Designing a minibinder for bacterial histidinol-phosphate transaminase

Target sequence: MRLPYHLSRITQVSATAALRHSGVLLAQVASLREERDALVEWLRGRGFEVAPSDANFVLFGRFPDRHAVWQGLLDRGVLIRETGPEGWLRVSVGTPEETAAFRDALDDVLGTPRG

Starting binder sequence: QSFSSSERARILRRLEKTLRPFQDLMGDYDEYPEEDLEEWRKKGGPRVIIGDSELYQQIYENYEELEELYERLAQ

Modelled complex:
């Protein structure tokens, strides 16, 4: 089934209108990159190993019992990923509020005084 | 008409420049396992699934809209 060619003209008008808002998407992506880089620095400052990342997630470790840490975060209402190499956890980068919640919960689970 | 062809190419280039930073950052997206979501729901879903906020969903929606338009224009 083929689409009528007049949809391409309508699509071009829609794309032009959407491109006027492309700055919003670009700014949101840049903000997530900033949050990722800040999270990496925070984790490294706390002594964690942190894998290099160009993505919207960070692998960090090493934990003798990563499942206990994962469960402790979940018990405090914060879900991250229990994946990657043994002893490592994966945290996605979210909004500043989400990332702050992760940091607070991790500090609480590990009994650490610095955030 | 030359307008349609030449303007189409310009729009595709602008769309690509808008979409690429998202693709570079978010291209390896991976869904949460269902068993983890069930555990989170048992806790009453009290705070966050990291990377699943309403704002984050808006970012995905903006991207998908532009990507779909790119694909339609590129044929």
């Amino acid at each position: 089934m083929r689409l009528p060619y007049h949809l391409s003209r309508i699509t071009q008008v829609s794309a032009t209108a959407a491109l006027r808002h492309s700055g919003v998407l670009l700014a949101q992506v840049a903000s997530l990159r900033e949050e990722r880089d800040a999270l990496v620095e925070w984790l490294r400052g706390r002594g964690f190993e942190v894998a290099p990342s160009d993505a919207n997630f960070v692998l960090f470790g090493r934990f003798p019992d990563r499942h206990a840490v994962w469960q402790g975060l979940l018990d405090r209402g914060v879900l991250i990923r229990e994946t990657g190499p043994e002893g490592w956890l994966r945290v996605s980068v979210g909004t500043p509020e989400e990332t702050a919640a992760f940091r607070d919960a991790l500090d609480d689970v590990l009994g650490t005084p610095r955030g | 008409q030359s307008f349609s062809s030449s303007e189409r190419a310009r729009i595709l280039r602008r769309l690509e420049k808008t979409l690429r930073p998202f693709q570079d950052l978010m291209g390896d997206y991976d869904e949460y396992p269902e068993e983890d979501l069930e555990e989170w729901r048992k806790k009453g879903g009290p705070r966050v699934i990291i990377g699943d906020s309403e704002l984050y969903q808006q970012i995905y929606e903006n991207y998908e809209e532009l990507e779909e338009l790119y694909e339609r224009l590129a044929q």

Nothing here was measured experimentally: all structures and effects on binding are computational predictions.

Step 1. Problem: In the binder, Phe22 rests on target Val29, Leu25 nestles among target Val29, Leu32, Arg33, Ala55 and Asn56, and Trp40 covers target Leu74 and Leu79. What happens to predicted affinity when Phe22→Lys + Leu25→Glu + Trp40→Glu is introduced? Solution: It falls sharply, and the starting design stays. Lys22 and Glu40 lose touch with the target, while Glu25 only grazes it. Charged side chains probably suit these largely nonpolar patches poorly, though their separate effects are unknown.

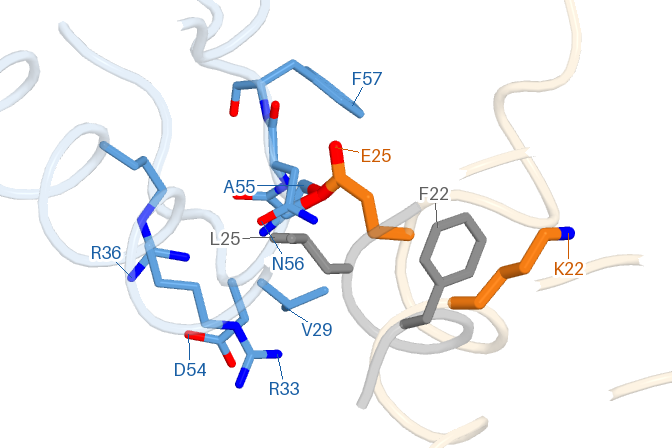
Binder Leu25→Glu and Phe22→Lys near target Val29, Arg33 and Asn56, with old side chains gray, new ones orange and target residues blue. Only one of the repeated predictions is pictured each time, with dashes for its possible hydrogen bonds; some don't hold up in repeat predictions, and the text doesn't count them.

Step 2. Problem: In the binder's third helix, Leu55 touches target Thr95, and Leu69 touches target Ser14 and Ala15. Is the Leu55→Ala + Leu69→Phe variant predicted to hold onto the target as well as before? Solution: Yes, about as well, so the starting design is kept. Ala55 hardly reaches Thr95, while Phe69 adds target Ala18 to its neighbours. Either both changes matter little or they offset each other.

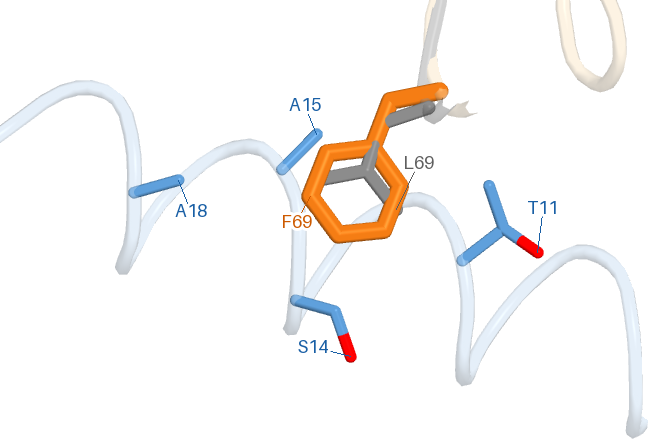
Binder Leu69→Phe beside target Ser14, Ala15 and Ala18.

Step 3. Problem: Binder Phe22 meets target Val29, binder Asp36 lies against target Trp70 and Leu79, and binder Arg47 touches target Gly77. How is the computed favourability of binding affected by Phe22→Leu + Asp36→Pro + Arg47→Gly? Solution: It goes down, and the variant is dropped. Leu22 still reaches Val29, but Pro36 loses its contacts and Gly47 scarcely meets Gly77. Proline in the second helix and flexible glycine in the following loop may unsettle this part of the binder.

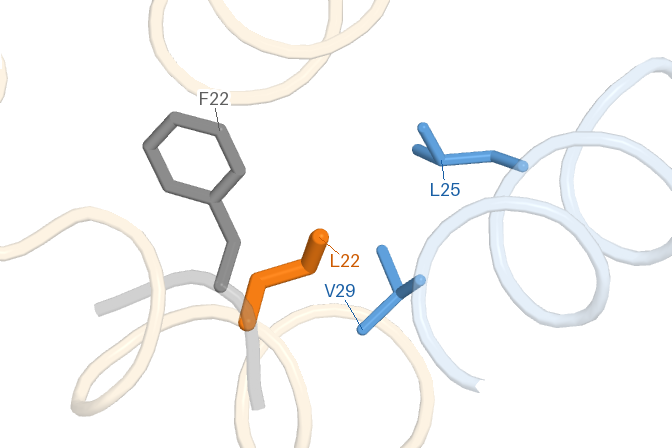
Binder Phe22→Leu beside target Leu25 and Val29.

Step 4. Problem: Binder Glu31 makes a backbone hydrogen bond to target Arg81, and binder Leu66 sits on target Ala18. What does Glu31→Gln + Leu66→Ser do to predicted affinity? Solution: Affinity falls, so the starting design remains. Gln31 keeps the bond, but Ser66 only brushes target Ala18 and Ser22. Reduced packing against the target helix is a likely cause, although the lost charge at binder position 31 could contribute.

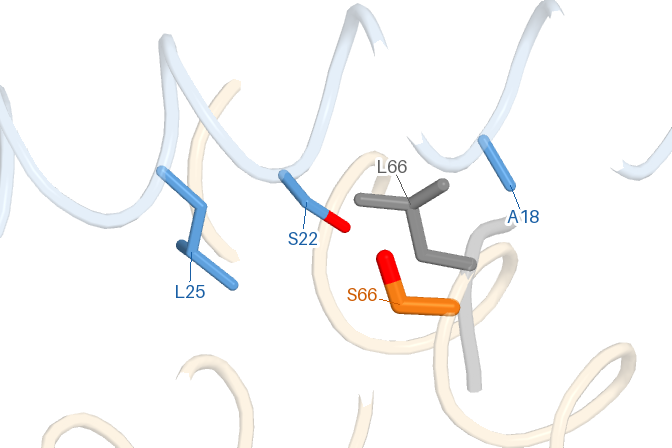
Binder Leu66→Ser near target Ala18, Ser22 and Leu25.

Step 5. Problem: Binder Pro21 touches target Leu26 and hydrogen-bonds through its backbone to target Arg33. Binder Ile50, in a loop, contacts target Val78, Ser92, Val93, Glu98 and Phe102. Should Pro21→Ala + Ile50→Leu hold on as well as before? Solution: Yes, and even better in the prediction, making this the best design so far. Ala21 makes only faint contact, while Leu50 stays against Ser92, Glu98 and Phe102 and gains a backbone hydrogen bond with target Leu79. Leucine's different branching may seat the loop better, but neither substitution is tested alone.

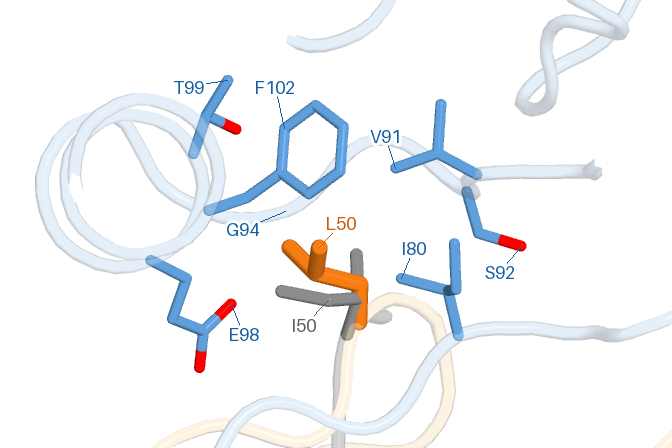
Binder Ile50→Leu among target Ile80, Val91, Ser92, Glu98 and Phe102.

Step 6. Problem: In the best design so far, Gln1 has a backbone hydrogen bond to target Gln12, and Phe22 leans on target Leu25. How does the computed favourability of binding respond to Gln1→His + Phe22→Tyr? Solution: It is essentially unaffected, and the step 5 design stays. His1 makes no lasting contact, while Tyr22 touches target Leu25 and Val29. The terminal bond seems dispensable, and the ring appears to tolerate a hydroxyl.

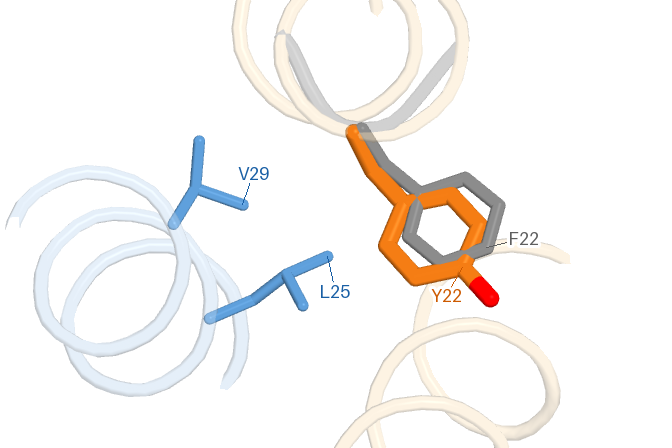
Binder Phe22→Tyr beside target Leu25 and Val29.

Step 7. Problem: Binder Thr18 hydrogen-bonds to target Ser22 and touches target Leu25 and Leu26, while the backbone of binder Glu31 bonds to target Arg81. What happens to predicted affinity with Thr18→Ser + Glu31→Asp? Solution: It holds steady, and the pair is not adopted. Ser18 still bonds to Ser22, and Asp31 to Arg81. These conservative substitutions preserve the hydroxyl and the negative charge, which probably explains the tolerance.

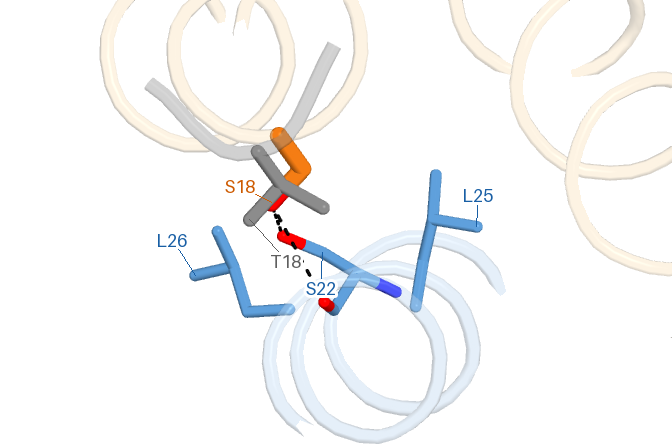
Binder Thr18→Ser beside target Ser22, Leu25 and Leu26.

Step 8. Problem: In the binder's first helix, Arg14 skims target Leu19 and Ser22, and Met26 rests against target Asn56. Is Arg14→Ala + Met26→Gln expected to hold on as well as before? Solution: No, less well, and it is set aside. Ala14 remains peripheral, while Gln26 has only slight contact with Asn56. Losing methionine's flexible, nonpolar packing is the more plausible cause.

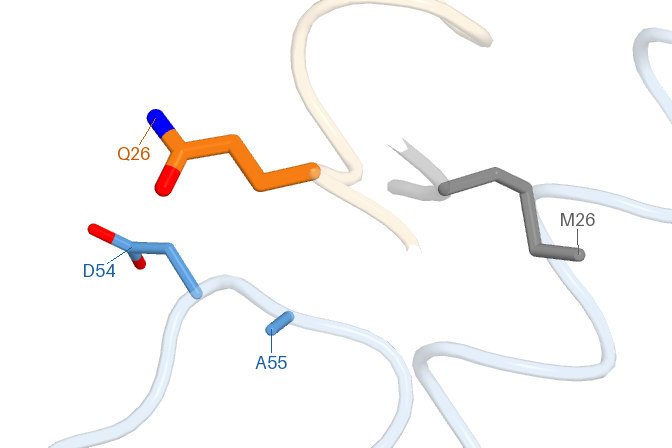
Binder Met26→Gln near target Asp54 and Ala55, with the old binder laid onto the new pose.

Step 9. Problem: Binder Ala21 lightly touches target Leu26, Val29 and Arg33, and binder Ser53 just reaches target Glu98. How is the modelled favourability of binding affected by Ala21→Pro + Ser53→Arg? Solution: It goes down, so the step 5 design stands. Pro21 regains contact with Leu26, but Arg53 forms no salt bridge with Glu98, and binder Thr18 loses its bond to target Ser22. The restored proline may distort the first helix, or arginine may fit the loop poorly.

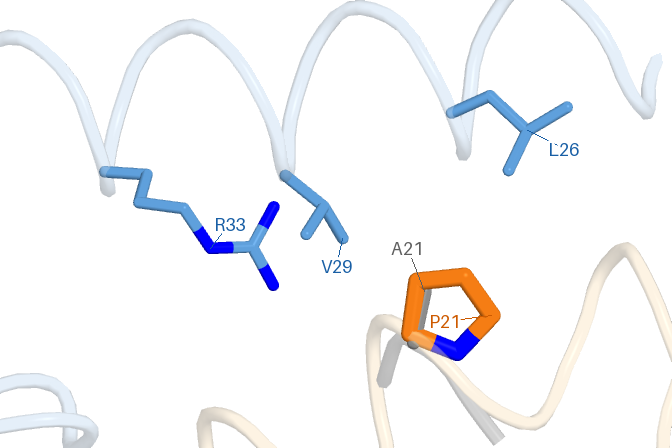
Binder Ala21→Pro near target Leu26, Val29 and Arg33.

Step 10. Problem: Binder Ala21 lies near target Leu26, and binder Asp30, in a loop, forms salt bridges with target Arg81 and Arg90. What happens to predicted affinity when Ala21→Trp + Asp30→Tyr is introduced? Solution: It falls, and neither substitution is kept. Trp21 lies against Leu26 and Tyr30 against Arg81, but the salt bridges vanish. The added packing probably cannot replace a negative charge beside these arginines.

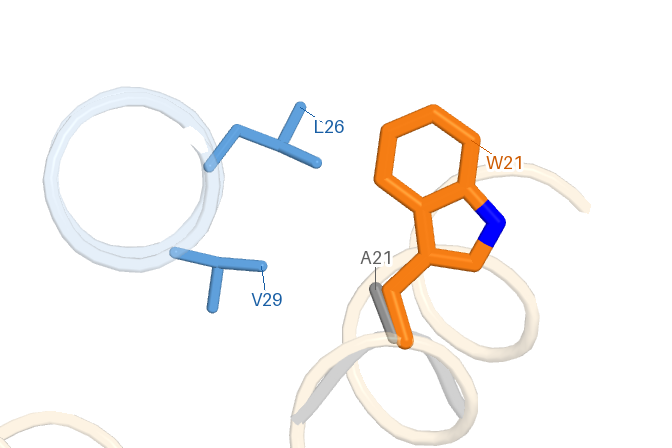
Binder Ala21→Trp beside target Leu26 and Val29.

Step 11. Problem: Binder Leu25 sits between the target's Val29–Arg33 helical stretch and its Ala55–Asn56 loop, sharing a backbone hydrogen bond with Asn56. Binder Leu66 touches target Ala18, His21 and Ser22. Is Leu25→Lys + Leu66→His predicted to hold on as well as before? Solution: No, far less well, and it is discarded. Lys25 retains Val29 and Arg33 but loses Leu32 and the loop. His66 gains hydrogen bonds to Ala18 and Ser22, which do not rescue the variant. Together with step 1, this suggests that binder position 25 disfavours either charge.

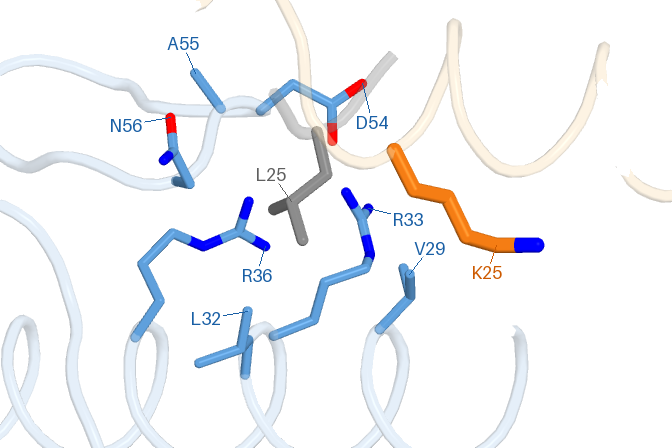
Binder Leu25→Lys near target Val29, Leu32, Arg33 and Asn56.

Step 12. Problem: Binder Val48 and Leu50 pair through backbone hydrogen bonds with the target's Gly77–Leu79 loop, and binder Ile59 touches target Gln28 and Leu32. How does Val48→Asn + Leu50→Phe + Ile59→Gln affect the computed favourability of binding? Solution: It goes down steeply, leaving the step 5 design ahead. Gln59 keeps its neighbours and Phe50 contacts target Val91, Ser92 and Phe102, but the backbone pairing disappears at both binder loop positions. A polar Asn48 or an oversized Phe50 may pull the loop out of alignment.

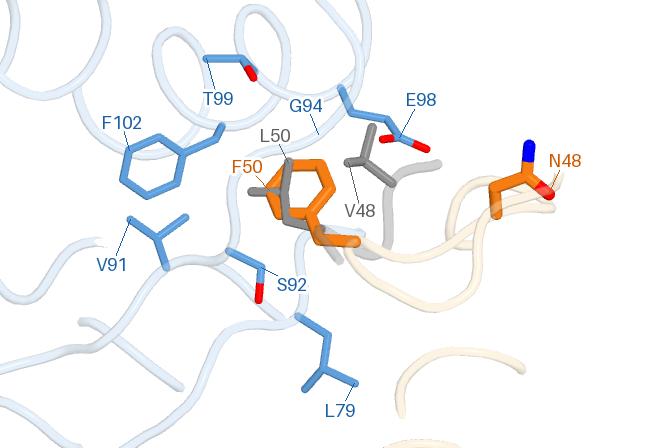
Binder Leu50→Phe and Val48→Asn near target Leu79, Val91, Glu98 and Phe102.

Step 13. Problem: Binder Arg14 only skims target Leu19 and Ser22, whereas binder Leu25 is surrounded by target Val29, Leu32, Arg33, Ala55 and Asn56. What happens to predicted affinity with Arg14→Glu + Leu25→Phe? Solution: It rises, and this becomes the best design so far. Glu14 has no persistent contact. Phe25 keeps all of leucine's partners and the backbone bond to Asn56, while binder Met26 now reaches target Leu32. The larger ring probably fills the pocket better, though the charge reversal may also help.

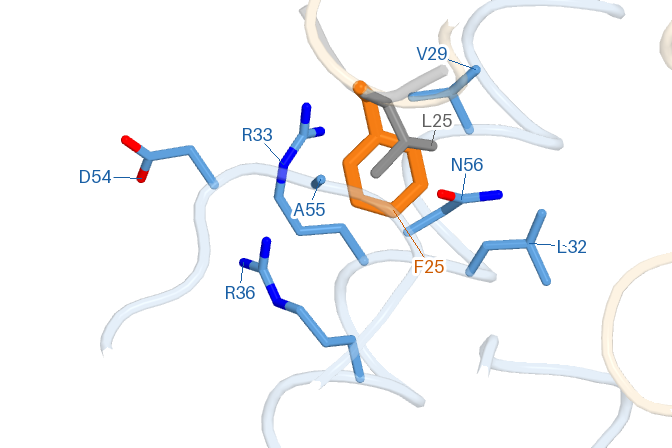
Binder Leu25→Phe among target Val29, Leu32, Arg33, Ala55 and Asn56.

Step 14. Problem: Binder Leu19 and Asp52 make no regular target contact, and binder Asn62, in the third helix, just reaches target Leu25 and Gln28. Should Leu19→Arg + Asp52→Ala + Asn62→Arg hold on as well as before? Solution: Yes, it is predicted to hold on even better, and all three substitutions are carried forward. Arg19 and Ala52 stay clear of the target. Arg62 hydrogen-bonds to target His21 and lies along target Val24 and Leu25. Its long chain and polar tip plausibly suit this mixed surface, although indirect effects from the other two remain possible.

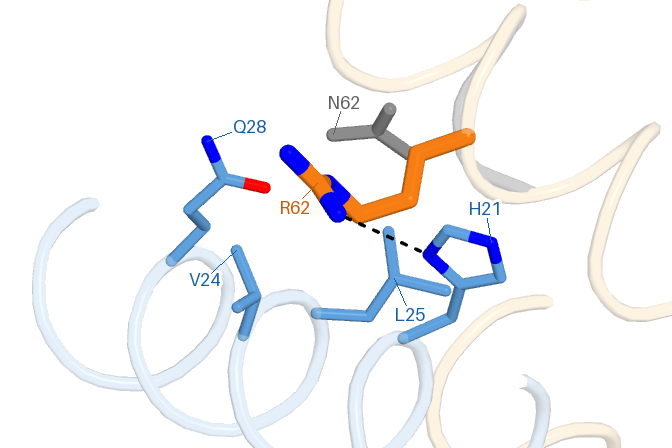
Binder Asn62→Arg beside target His21, Val24, Leu25 and Gln28.

Step 15. Problem: Binder Ser2 grazes target Ser8 and Gln12, and binder Met26 touches target Leu32 and Asn56. Binder Leu50 contacts target Ile80, Val91, Ser92 and Glu98, with backbone bonds to target Leu79 and Arg81. How is the computed favourability of binding affected by Ser2→Pro + Met26→Phe + Leu50→Glu? Solution: It drops greatly, so the step 14 design stays. Pro2 remains marginal and Phe26 keeps methionine's partners, but Glu50 loses its contacts. A carboxylate is probably unwelcome in a largely nonpolar site bordered by Glu98.

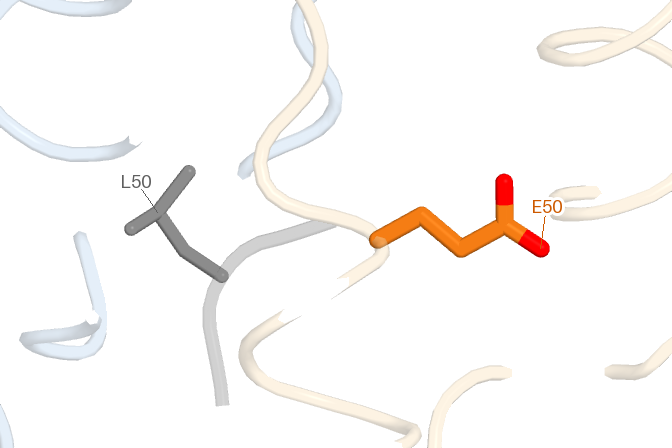
Binder Leu50→Glu, with the old binder laid onto the new pose and no target residue close enough to draw.

Step 16. Problem: Binder Glu39, in the second helix, hydrogen-bonds to target Gln71 and touches target Leu74, close to the like charge of target Asp75. Binder Arg72 brushes target Ser14. What does Glu39→Trp + Arg72→Leu do to predicted affinity? Solution: Affinity falls, and the variant is not kept. Leu72 stays peripheral, Trp39 finds no stable partner, and binder Asp30 loses its salt bridge to target Arg81. The lost polar contacts may outweigh any relief of repulsion.

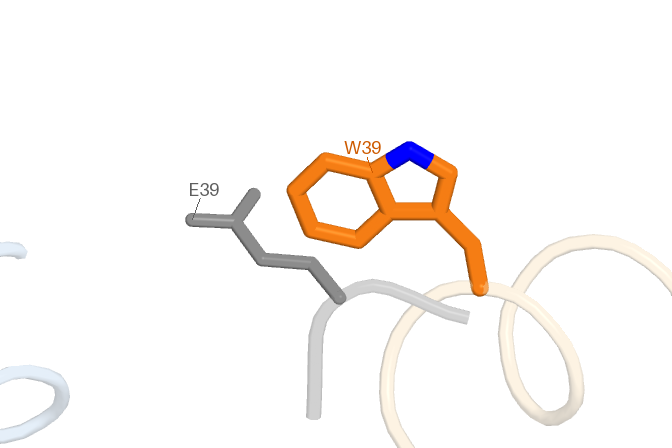
Binder Glu39→Trp, with the old binder laid onto the new pose and no target residue near enough to show.

Step 17. Problem: Binder Phe25 occupies the pocket between target Val29, Leu32, Arg33, Ala55 and Asn56, and binder Leu73 lies on target Ser14 and Ala15. Is Phe25→Ala + Leu73→Arg expected to hold on as well as before? Solution: No, far less well, and it is dropped. The complex cannot be modelled reliably, so the new contacts are unknown. Emptying the pocket is a plausible cause, but the charge added at binder position 73 may share the responsibility.

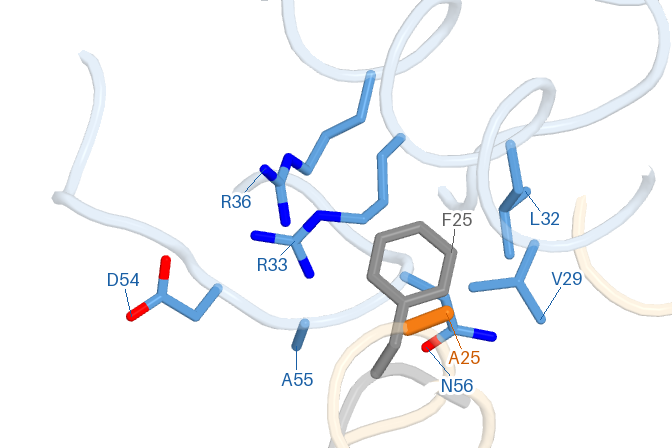
Binder Phe25→Ala with target Val29, Leu32, Arg33, Ala55 and Asn56.

Step 18. Problem: Binder Phe25 fills that same pocket, while binder Tyr32 lies across target Leu79, Ile80 and Arg81, hydrogen-bonding to Arg81 and the Leu79 backbone. How does Phe25→Leu + Tyr32→Glu affect the modelled favourability of binding? Solution: It goes down sharply, and the step 14 design stays. Leu25 keeps most of the pocket contacts, but Glu32 makes none despite the nearby arginine. Since leucine served in earlier designs, losing the tyrosine probably explains most of the decline.

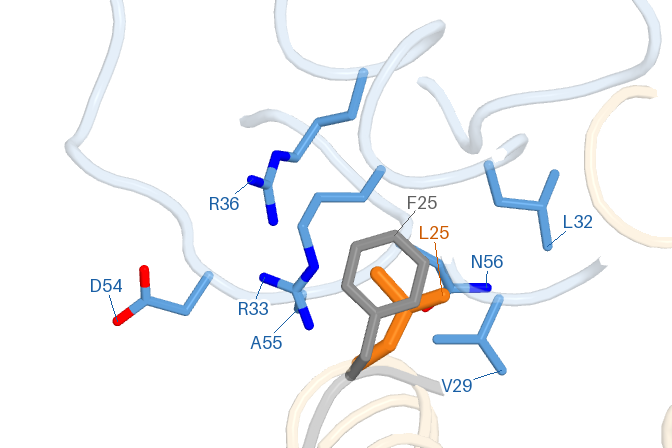
Binder Phe25→Leu among target Val29, Leu32, Arg33, Ala55 and Asn56.

The best design overall comes from step 14 and carries Arg14→Glu + Leu19→Arg + Pro21→Ala + Leu25→Phe + Ile50→Leu + Asp52→Ala + Asn62→Arg. It is predicted to bind far better than the starting design, with a confidently modelled interface.

Final binder sequence: QSFSSSERARILRELEKTRRAFQDFMGDYDEYPEEDLEEWRKKGGPRVILGASELYQQIYERYEELEELYERLAQ

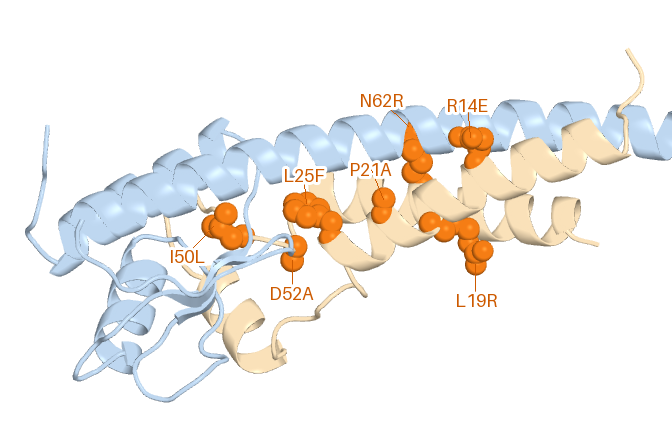
The whole final complex, with the target pale blue, the binder pale orange and side chains that differ from the start as orange spheres.

What does this target want from a binder? With the caution that substitutions always come in groups, the predictions favour a large hydrophobe at binder position 25, preferably phenylalanine, between target Val29, Leu32 and Asn56, with a nonpolar neighbour at position 26. They favour binder Val48 and Leu50, whose backbones pair with the target loop around Leu79, along with an aromatic Tyr32 on that loop and an acidic Asp30 facing target Arg81 and Arg90. Along the target's helices, they favour a long binder Arg62 beside target His21, a nonpolar Leu66 over target Ala18, and keeping binder Glu39 and Trp40 by target Leu74.

Conservative changes at binder positions 18, 22 and 31 appear tolerated. The predictions argue against charge at positions 25 and 50, shrinking the side chain at 25 or 66, proline at 21 or 36, and any change that breaks the backbone pairing with the target loop.